Student: What catches my eye on this target is a phenylalanine on a helix, with a lysine a few positions along. The target is a C-type lectin domain-containing protein from Trichostrongylus colubriformis, and the binder is a 64-residue miniprotein. Here are the sequences.
Target: MLKTSLIFLAMVIISAPGSKGAGTYVAYRKRLTWDQARDFCMEHESHLPVIRSEEENNRVYEFAKKAFAHDNPHFFWIGLRRSGSSWKWVDDSVPTYTKWALNQPDNYRNNENCVHMFLKNADRHWNDHPCNFKSFFVCQNYA
Starting binder: MKLEDIAAAYISDDDGEYLYYKDGDKIIIEYEKDGKLKKKELTKEQAELIVKNLKPVSEKIPLD

Backbone model:
């Protein structure tokens, strides 16, 4: 049956979150816009970080903190973006776990549709930010 | 993917957990063996193998 039903396909995507190489992260010494970073990760068979638990959030944070210690940036891109009136991860799933910084997201000037994670001040917490800002980023391999 | 573009990599596979990073001009891999954290400096060729596939480190780099 061919048109594996939309329900079936959605269940597969949700239950099998691209689990090849779970826990593998790569940090690049490049500053890119959110869309550029997303495309860069995809070209390398990976994706911007998708975070489903406090444990995953801590792992991504600790890796990025160490990886970018010399550059000492304030934040880096993660794979969350506004889609209409809601948020979606790069794999189209809706977040069930969030780690927004205090008073975030605020969509400042209706121009903050992409999400980054703080490495300073609000460490490991998330903030919405203009997608065209060039920032460091992490790619996560499919698990 | 180019070696010079990578700042660090954390690799978790069936064989273990590995942290690859640059320390000045040196390329370092950290790993655990027998309860001890170990470091090894990689040659450029070894680093390129890791970067190229991001596959189990033990299949590419002899570790002691």
């Amino acid at each position: 049956m061919l048109k594996t039903s939309l329900i079936f396909l959605a269940m597969v995507i949700i239950s099998a979150p691209g689990s090849k190489g779970a826990g593998t992260y790569v940090a690049y010494r490049k500053r890119l816009t959110w869309d550029q970073a997303r495309d860069f990760c995809m070209e390398h068979e990976s994706h911007l970080p998708v975070i489903r638990s406090e444990e995953e959030n801590n792992r991504v944070y600790e890796f990025a903190k160490k990886a970018f210690a010399h550059d000492n940036p304030h934040f880096f891109w993660i794979g969350l973006r506004r889609s209409g009136s809601s948020w979606k991860w790069v794999d189209d799933s809706v977040p069930t776990y969030t780690k927004w910084a205090l008073n975030q997201p605020d969509n400042y000037r209706n121009n903050e549709n992409c999400v980054h994670m703080f490495l300073k001040n609000a460490d490991r917490h998330w903030n919405d930010h203009p997608c065209n800002f060039k920032s460091f980023f992490v790619c996560q391999n499919y698990a | 993917m180019k070696l010079e573009d990578i700042a660090a990599a954390y690799i978790s596979d069936d064989d273990g957990e590995y942290l690859y990073y640059k320390d000045g001009d040196k390329i370092i891999i950290e790993y655990e063996k027998d309860g001890k954290l170990k470091k090894k400096e990689l040659t450029k060729e070894q680093a390129e193998l890791i970067v190229k596939n991001l596959k189990p480190v033990s299949e590419k780099i002899p570790l002691d």
The phenylalanine is F63 and the lysine is K66. What does the binder set against them?

Tutor: The binder's A8, Y10 and L19 pack against F63, and its E30 forms a salt bridge with K66. Alongside, the binder's first strand pairs with the target's strand T24 to Y28: A7 and A8 bond backbone to backbone with A27, and Y10 does so with Y25. At one end, the binder's I6 packs on V26 and Y28, while its D5 pairs with K30. Keep in mind that the structures and the binding changes alike are computed by a prediction model; nothing here is measured in a lab.

Student: Then I'll start with E30->P, on the third strand, where the glutamate holds that salt bridge with K66. Can you tell me, is this variant better, worse, or the same as the parent for binding the target?

Tutor: Worse, by prediction, so the starting design stays the parent. The model can't settle on a reliable placement for P30. A likely reason is charge: proline has none to offer the lysine.

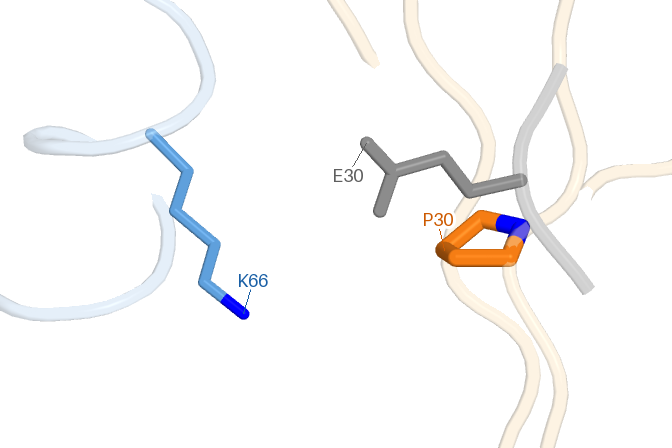
E30->P in close-up, with the old side chain gray, the new one orange and the target's K66 blue. In every panel, a dashed line is a polar contact in that particular model; some don't hold up in repeat predictions, and the text doesn't count them.

Student: Next is A8->M. A8 sits mid-strand, bonded through its backbone to A27 and packed on F63 and A67. Is this variant worth pursuing for binding?

Tutor: Yes, it is predicted to bind far better, and M8 joins the parent. The backbone bond to A27 stays, and the side chain now reaches K66 as well as F63 and A67. The binder's A7 also gains F68. Probably the longer nonpolar side chain simply covers more of the helix.

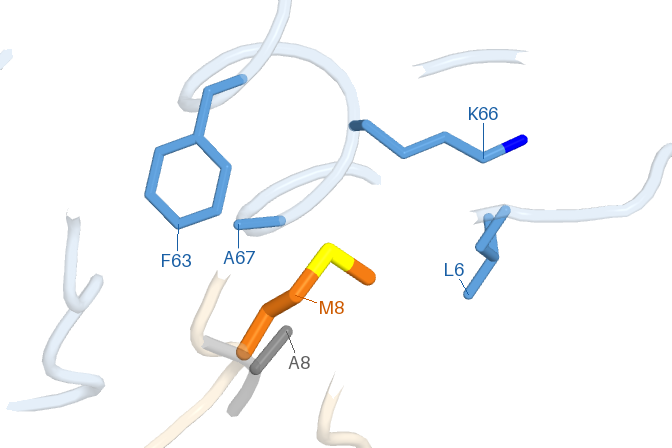
A8->M in close-up, with the target's L6, F63, K66 and A67.

Student: With M8 in place, this step has three edits: A7->L/S12->E/L19->I. A7 bonds to A27's backbone and packs on A27, R29 and F68; S12 bonds through its backbone to T24; L19 has no steady contact. Would the variant bind better or worse than the parent?

Tutor: Far worse than the parent, the model predicts, so all three are dropped. Yet contacts increase: L7 adds Y28, E12 pairs with R59, and I19 packs on I7, F8 and M11. The binder also shifts on the target. More contact doesn't guarantee a better prediction, and the three edits can't be separated here.

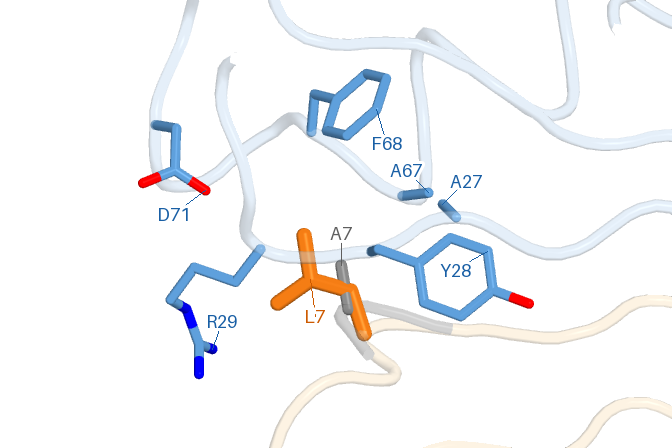
A7->L from the three-edit step, with the target's A27, Y28, R29, A67, F68 and D71.

Student: Now I6->N. I6 lies in the loop before the first strand, packed on V26 and Y28. Is the asparagine variant better, worse, or the same?

Tutor: Far worse, as predicted, and I6 stays. N6 gets no dependable placement. Asparagine is polar, so it is probably a poor replacement for a greasy side chain between a valine and a tyrosine.

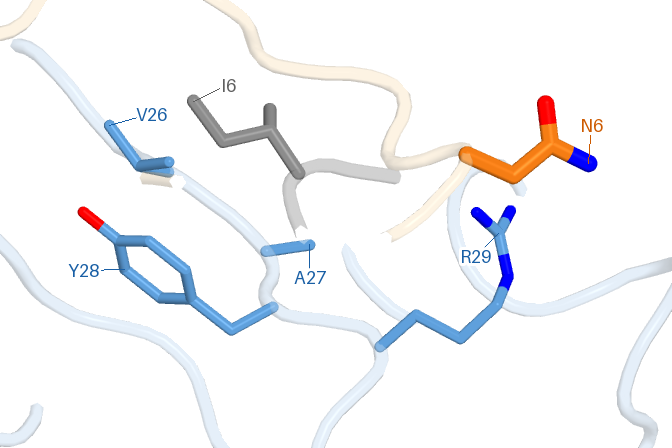
I6->N in close-up, with the target's V26, A27, Y28 and R29.

Student: Another triple: I11->Y/E17->F/E30->V. In the M8 parent, I11 only grazes T24, E17 only grazes I14, and E30 now sits lightly against S5 and the target's L6. Worth pursuing for binding?

Tutor: No, it is predicted to bind far worse, and none of the three is kept. Y11 packs on T24 and F17 on A10 and I14, but V30 holds nothing steadily and the binder shifts. The edits came together, so the loss can't be pinned on one. The added aromatic contacts evidently don't make up for it.

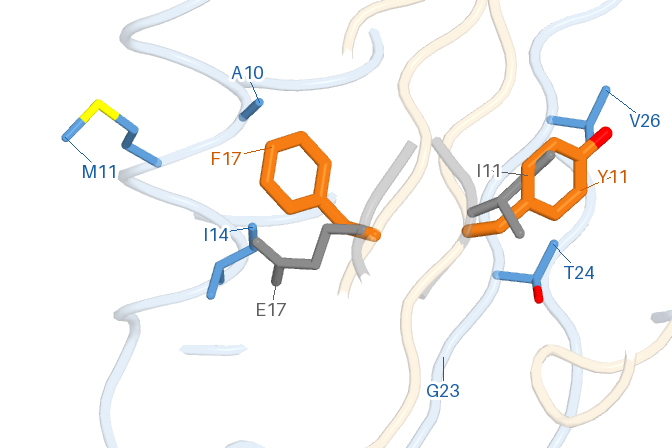
I11->Y and E17->F in close-up, with the target's A10, M11, I14, G23, T24 and V26.

Student: L54->W is a single edit in a loop, where the leucine just brushes N141. Would it bind better or worse than the parent?

Tutor: Neither; the prediction is about the same, so L54 stays for now. W54 does pack on T24, V26 and N141, as a large aromatic can, but the binder shifts too. The new contacts may be offset elsewhere, though the model doesn't show where.

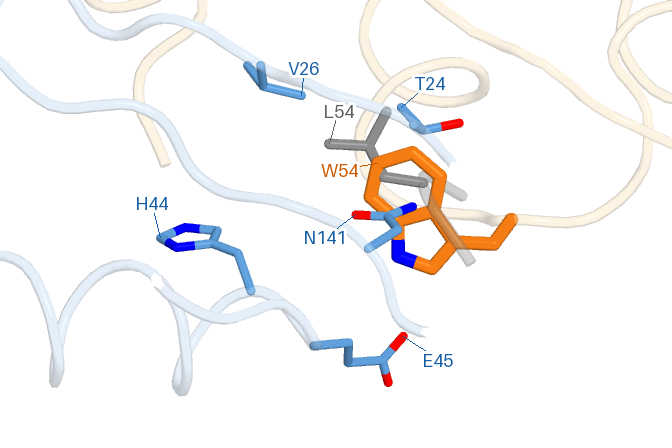
L54->W in close-up, with the target's T24, V26, H44, E45 and N141.

Student: What about E32->S, on the third strand? E32 has no steady contact with the target. Better, worse, or the same?

Tutor: About the same, by prediction, and E32 stays. S32 has no steady contact either. The binder shifts a little, and M1 gains a backbone bond to H44, without a visible benefit. An edit away from the target often changes little.

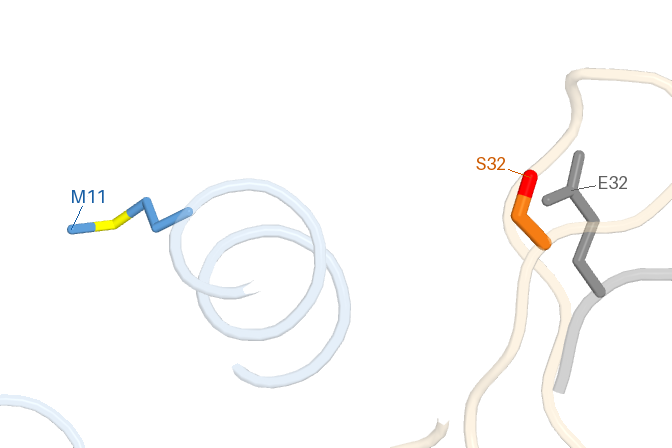
E32->S in close-up, with the target's M11.

Student: Back to position 30, with E30->L alone. The glutamate still lies lightly against S5 and the target's L6. Is leucine worth pursuing?

Tutor: No, it is predicted to bind worse, and E30 stays. L30 packs on the target's L6, so it gains greasy contact and still loses. As with proline, the negative charge is gone, which may be what matters in a spot near K66.

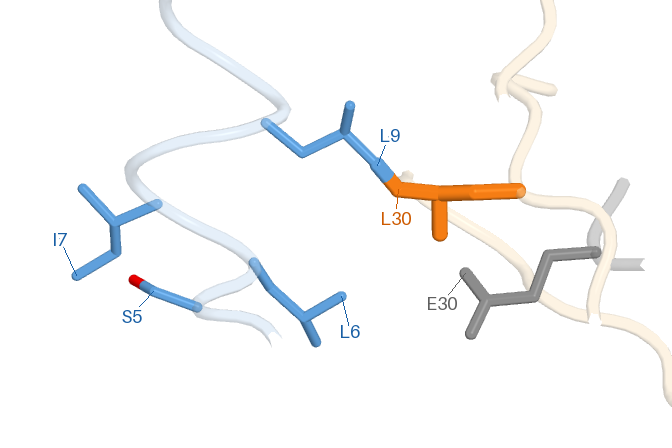
E30->L in close-up, with the target's S5, L6, I7 and L9.

Student: D5->E keeps the charge. D5 bonds backbone to backbone with R29, and it packs on K30 and forms a salt bridge with it. Would glutamate bind better or worse than the parent?

Tutor: Worse than the parent, the model expects, so D5 stays. The backbone bond and the salt bridge both survive, but the packing on K30 is lost and the binder shifts. With charge unchanged, the likely culprit is size: glutamate is one carbon longer.

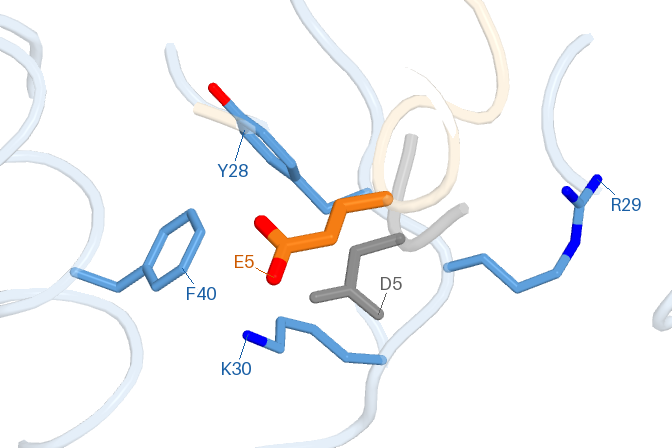
D5->E in close-up, with the target's Y28, R29, K30 and F40.

Student: Position 54 again, now L54->P. The leucine merely brushes N141. Better, worse, or the same?

Tutor: Worse, by prediction; L54 remains. P54 has no steady contact, but so little was there to lose that the contacts don't really explain the drop. Proline's rigidity may disturb the loop.

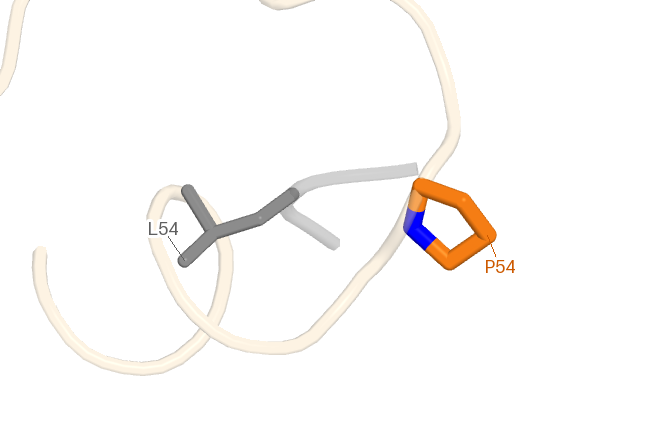
L54->P in close-up, with no target residue near enough to be drawn.

Student: This step combines S12->E/L19->M/L54->P. S12 gives its backbone bond to T24, L19 holds nothing steadily, and L54 grazes N141. Worth pursuing for binding?

Tutor: No, it is predicted to bind worse, and all three are dropped. M19 packs on F8 and M11, but E12 only skims S15, S19 and T24, and P54 touches nothing steadily. L54->P was already predicted worse by itself, so it may account for some of the loss; the other two remain unresolved.

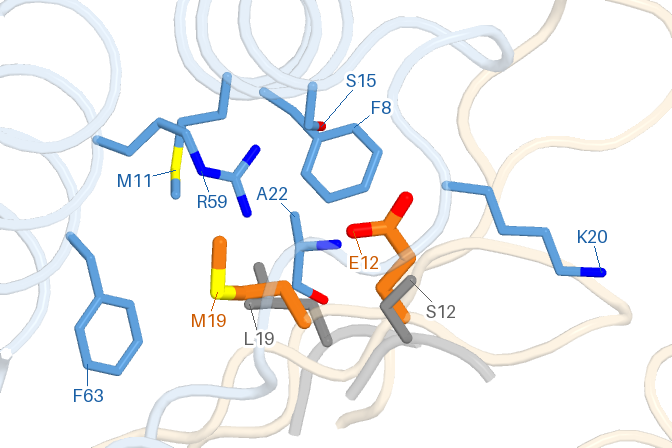
S12->E and L19->M in close-up, with the target's F8, M11, S15, K20, A22, R59 and F63.

Student: I6->Q tries a longer polar side chain where I6 packs on V26 and Y28. Would it bind better or worse?

Tutor: Far worse than the parent, as predicted, so I6 stays. Q6, like N6, has no trustworthy placement. Two polar side chains of different length both fail, which suggests the position needs a nonpolar one.

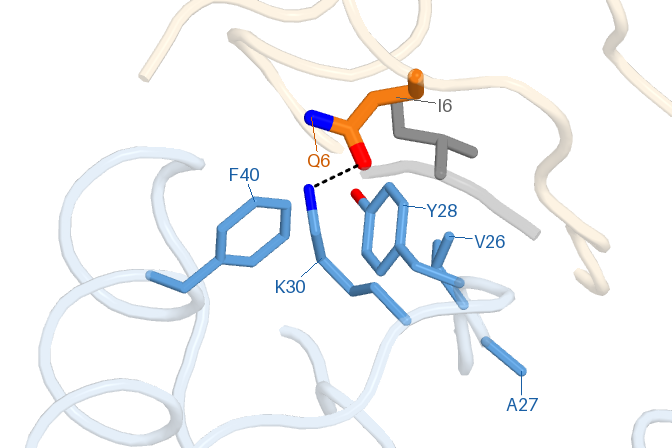
I6->Q in close-up, with the target's V26, A27, Y28, K30 and F40.

Student: Next is L19->I/L54->W/S58->R. L19 and S58 have no steady contact, and L54 grazes N141. Is this better, worse, or the same?

Tutor: Better, the model predicts, so I19, W54 and R58 join M8 in the parent. I19 packs on F8, and W54 on T24, V26 and N141, while R58 touches nothing steadily. The extra nonpolar contact plausibly helps, but L54->W alone made no difference, so credit belongs to the set.

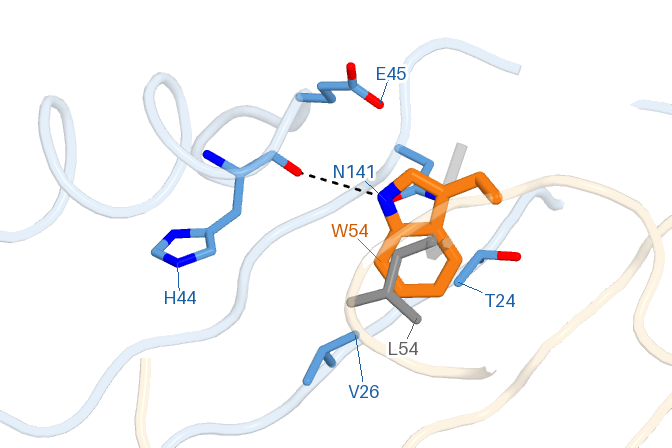
L54->W from this three-edit step, with the target's T24, V26, H44, E45 and N141.

Student: A9->G strips the side chain from A9, which packs on V26 in the first strand. Worth pursuing?

Tutor: No, it is predicted to bind far worse, and A9 stays. G9 only skims Y25, V26 and F63. The binder shifts, S12 loses its backbone bond to T24, and W54 lets go of T24. Glycine is probably too small to hold V26, and its flexibility may loosen the strand.

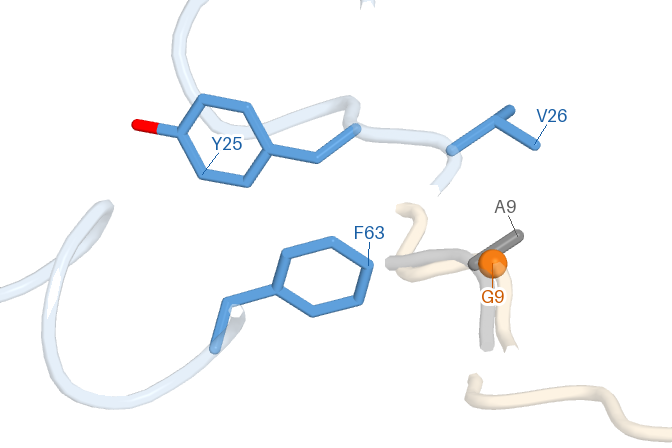
A9->G in close-up, with the target's Y25, V26 and F63.

Student: L49->K is on the binder's helix, where the leucine has no steady contact with the target. Would it bind better or worse than the parent?

Tutor: Better than the parent, by prediction, and K49 is carried forward. K49 has no steady contact either, so the interface doesn't explain the gain.

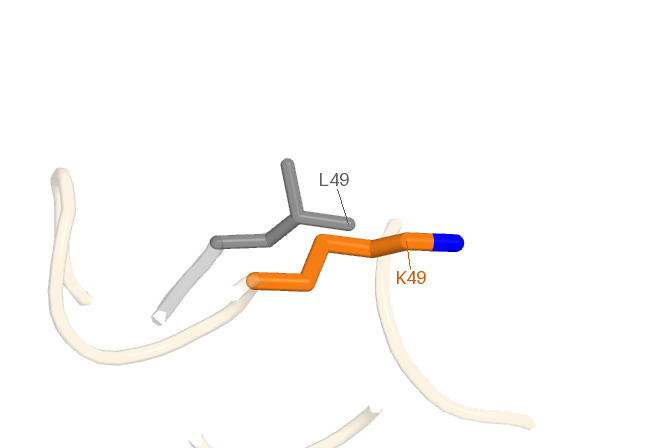
L49->K in close-up, with no target residue near enough to be drawn.

Student: Now A7->L alone, in this newer parent. A7 bonds to A27's backbone and packs on A27, R29 and F68. Better, worse, or the same?

Tutor: Far worse, as predicted, so A7 stays. L7 keeps every one of those contacts and adds Y28, so nothing is visibly lost. Crowding by the bulkier side chain is a reasonable guess. This edit alone could account for the earlier triple's fall, though the parent was different then.

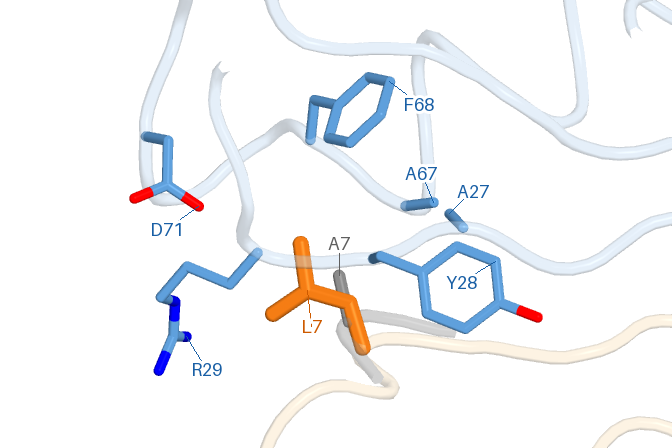
A7->L as a single edit, with the target's A27, Y28, R29, A67, F68 and D71.

Student: And A9->M? Methionine suits position 8, and A9 packs on V26. Is it worth pursuing for binding?

Tutor: No, it is predicted to bind far worse, and A9 is kept. M9 still packs on V26, and W54 even gains N141. With glycine also failing, alanine's size seems to be what fits; methionine is probably too bulky.

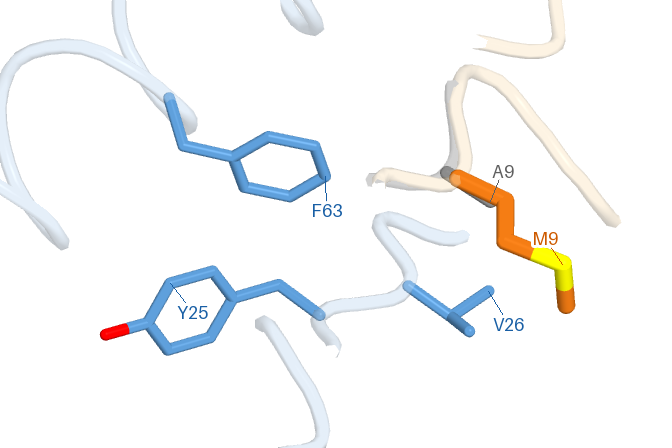
A9->M in close-up, with the target's Y25, V26 and F63.

Student: So where does the parent end up?

Tutor: The best design is the L49->K variant, carrying A8->M/L19->I/L49->K/L54->W/S58->R. It is predicted to bind far better than the start, with a confidently modelled interface.
Final binder: MKLEDIAMAYISDDDGEYIYYKDGDKIIIEYEKDGKLKKKELTKEQAEKIVKNWKPVREKIPLD

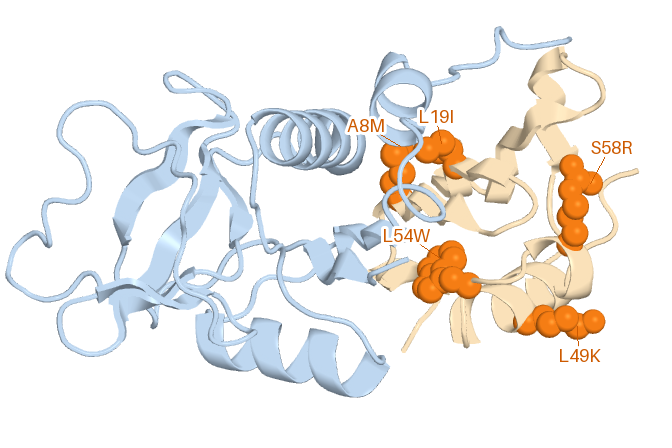
The whole final complex, target pale blue and binder pale orange, with side chains that differ from the start as orange spheres.

Student: What does this target want from a binder, then?

Tutor: The predictions favor a first strand that pairs with T24 to Y28 and fits side chain size position by position. Keep alanine at 7 and 9, since leucine at 7 and either glycine or methionine at 9 are predicted to cost a lot. At 8, use a long nonpolar side chain such as methionine to cover F63, K66 and A67. Keep isoleucine at 6 against V26 and Y28, and avoid polar replacements. Keep aspartate at 5 for K30; the longer glutamate is predicted to be worse. Glutamate is favored at 30, where proline and leucine both lose.

The rest is less certain. Isoleucine at 19 and tryptophan at 54 add nonpolar contact, but they improved the prediction only as part of a set; proline at 54 is best avoided. Glutamate at 12 appeared only in losing combinations, so its own effect is unknown. Lysine at 49 helps for reasons the contacts don't show. Above all, don't judge an edit by contacts gained: several that added them were still predicted to bind worse.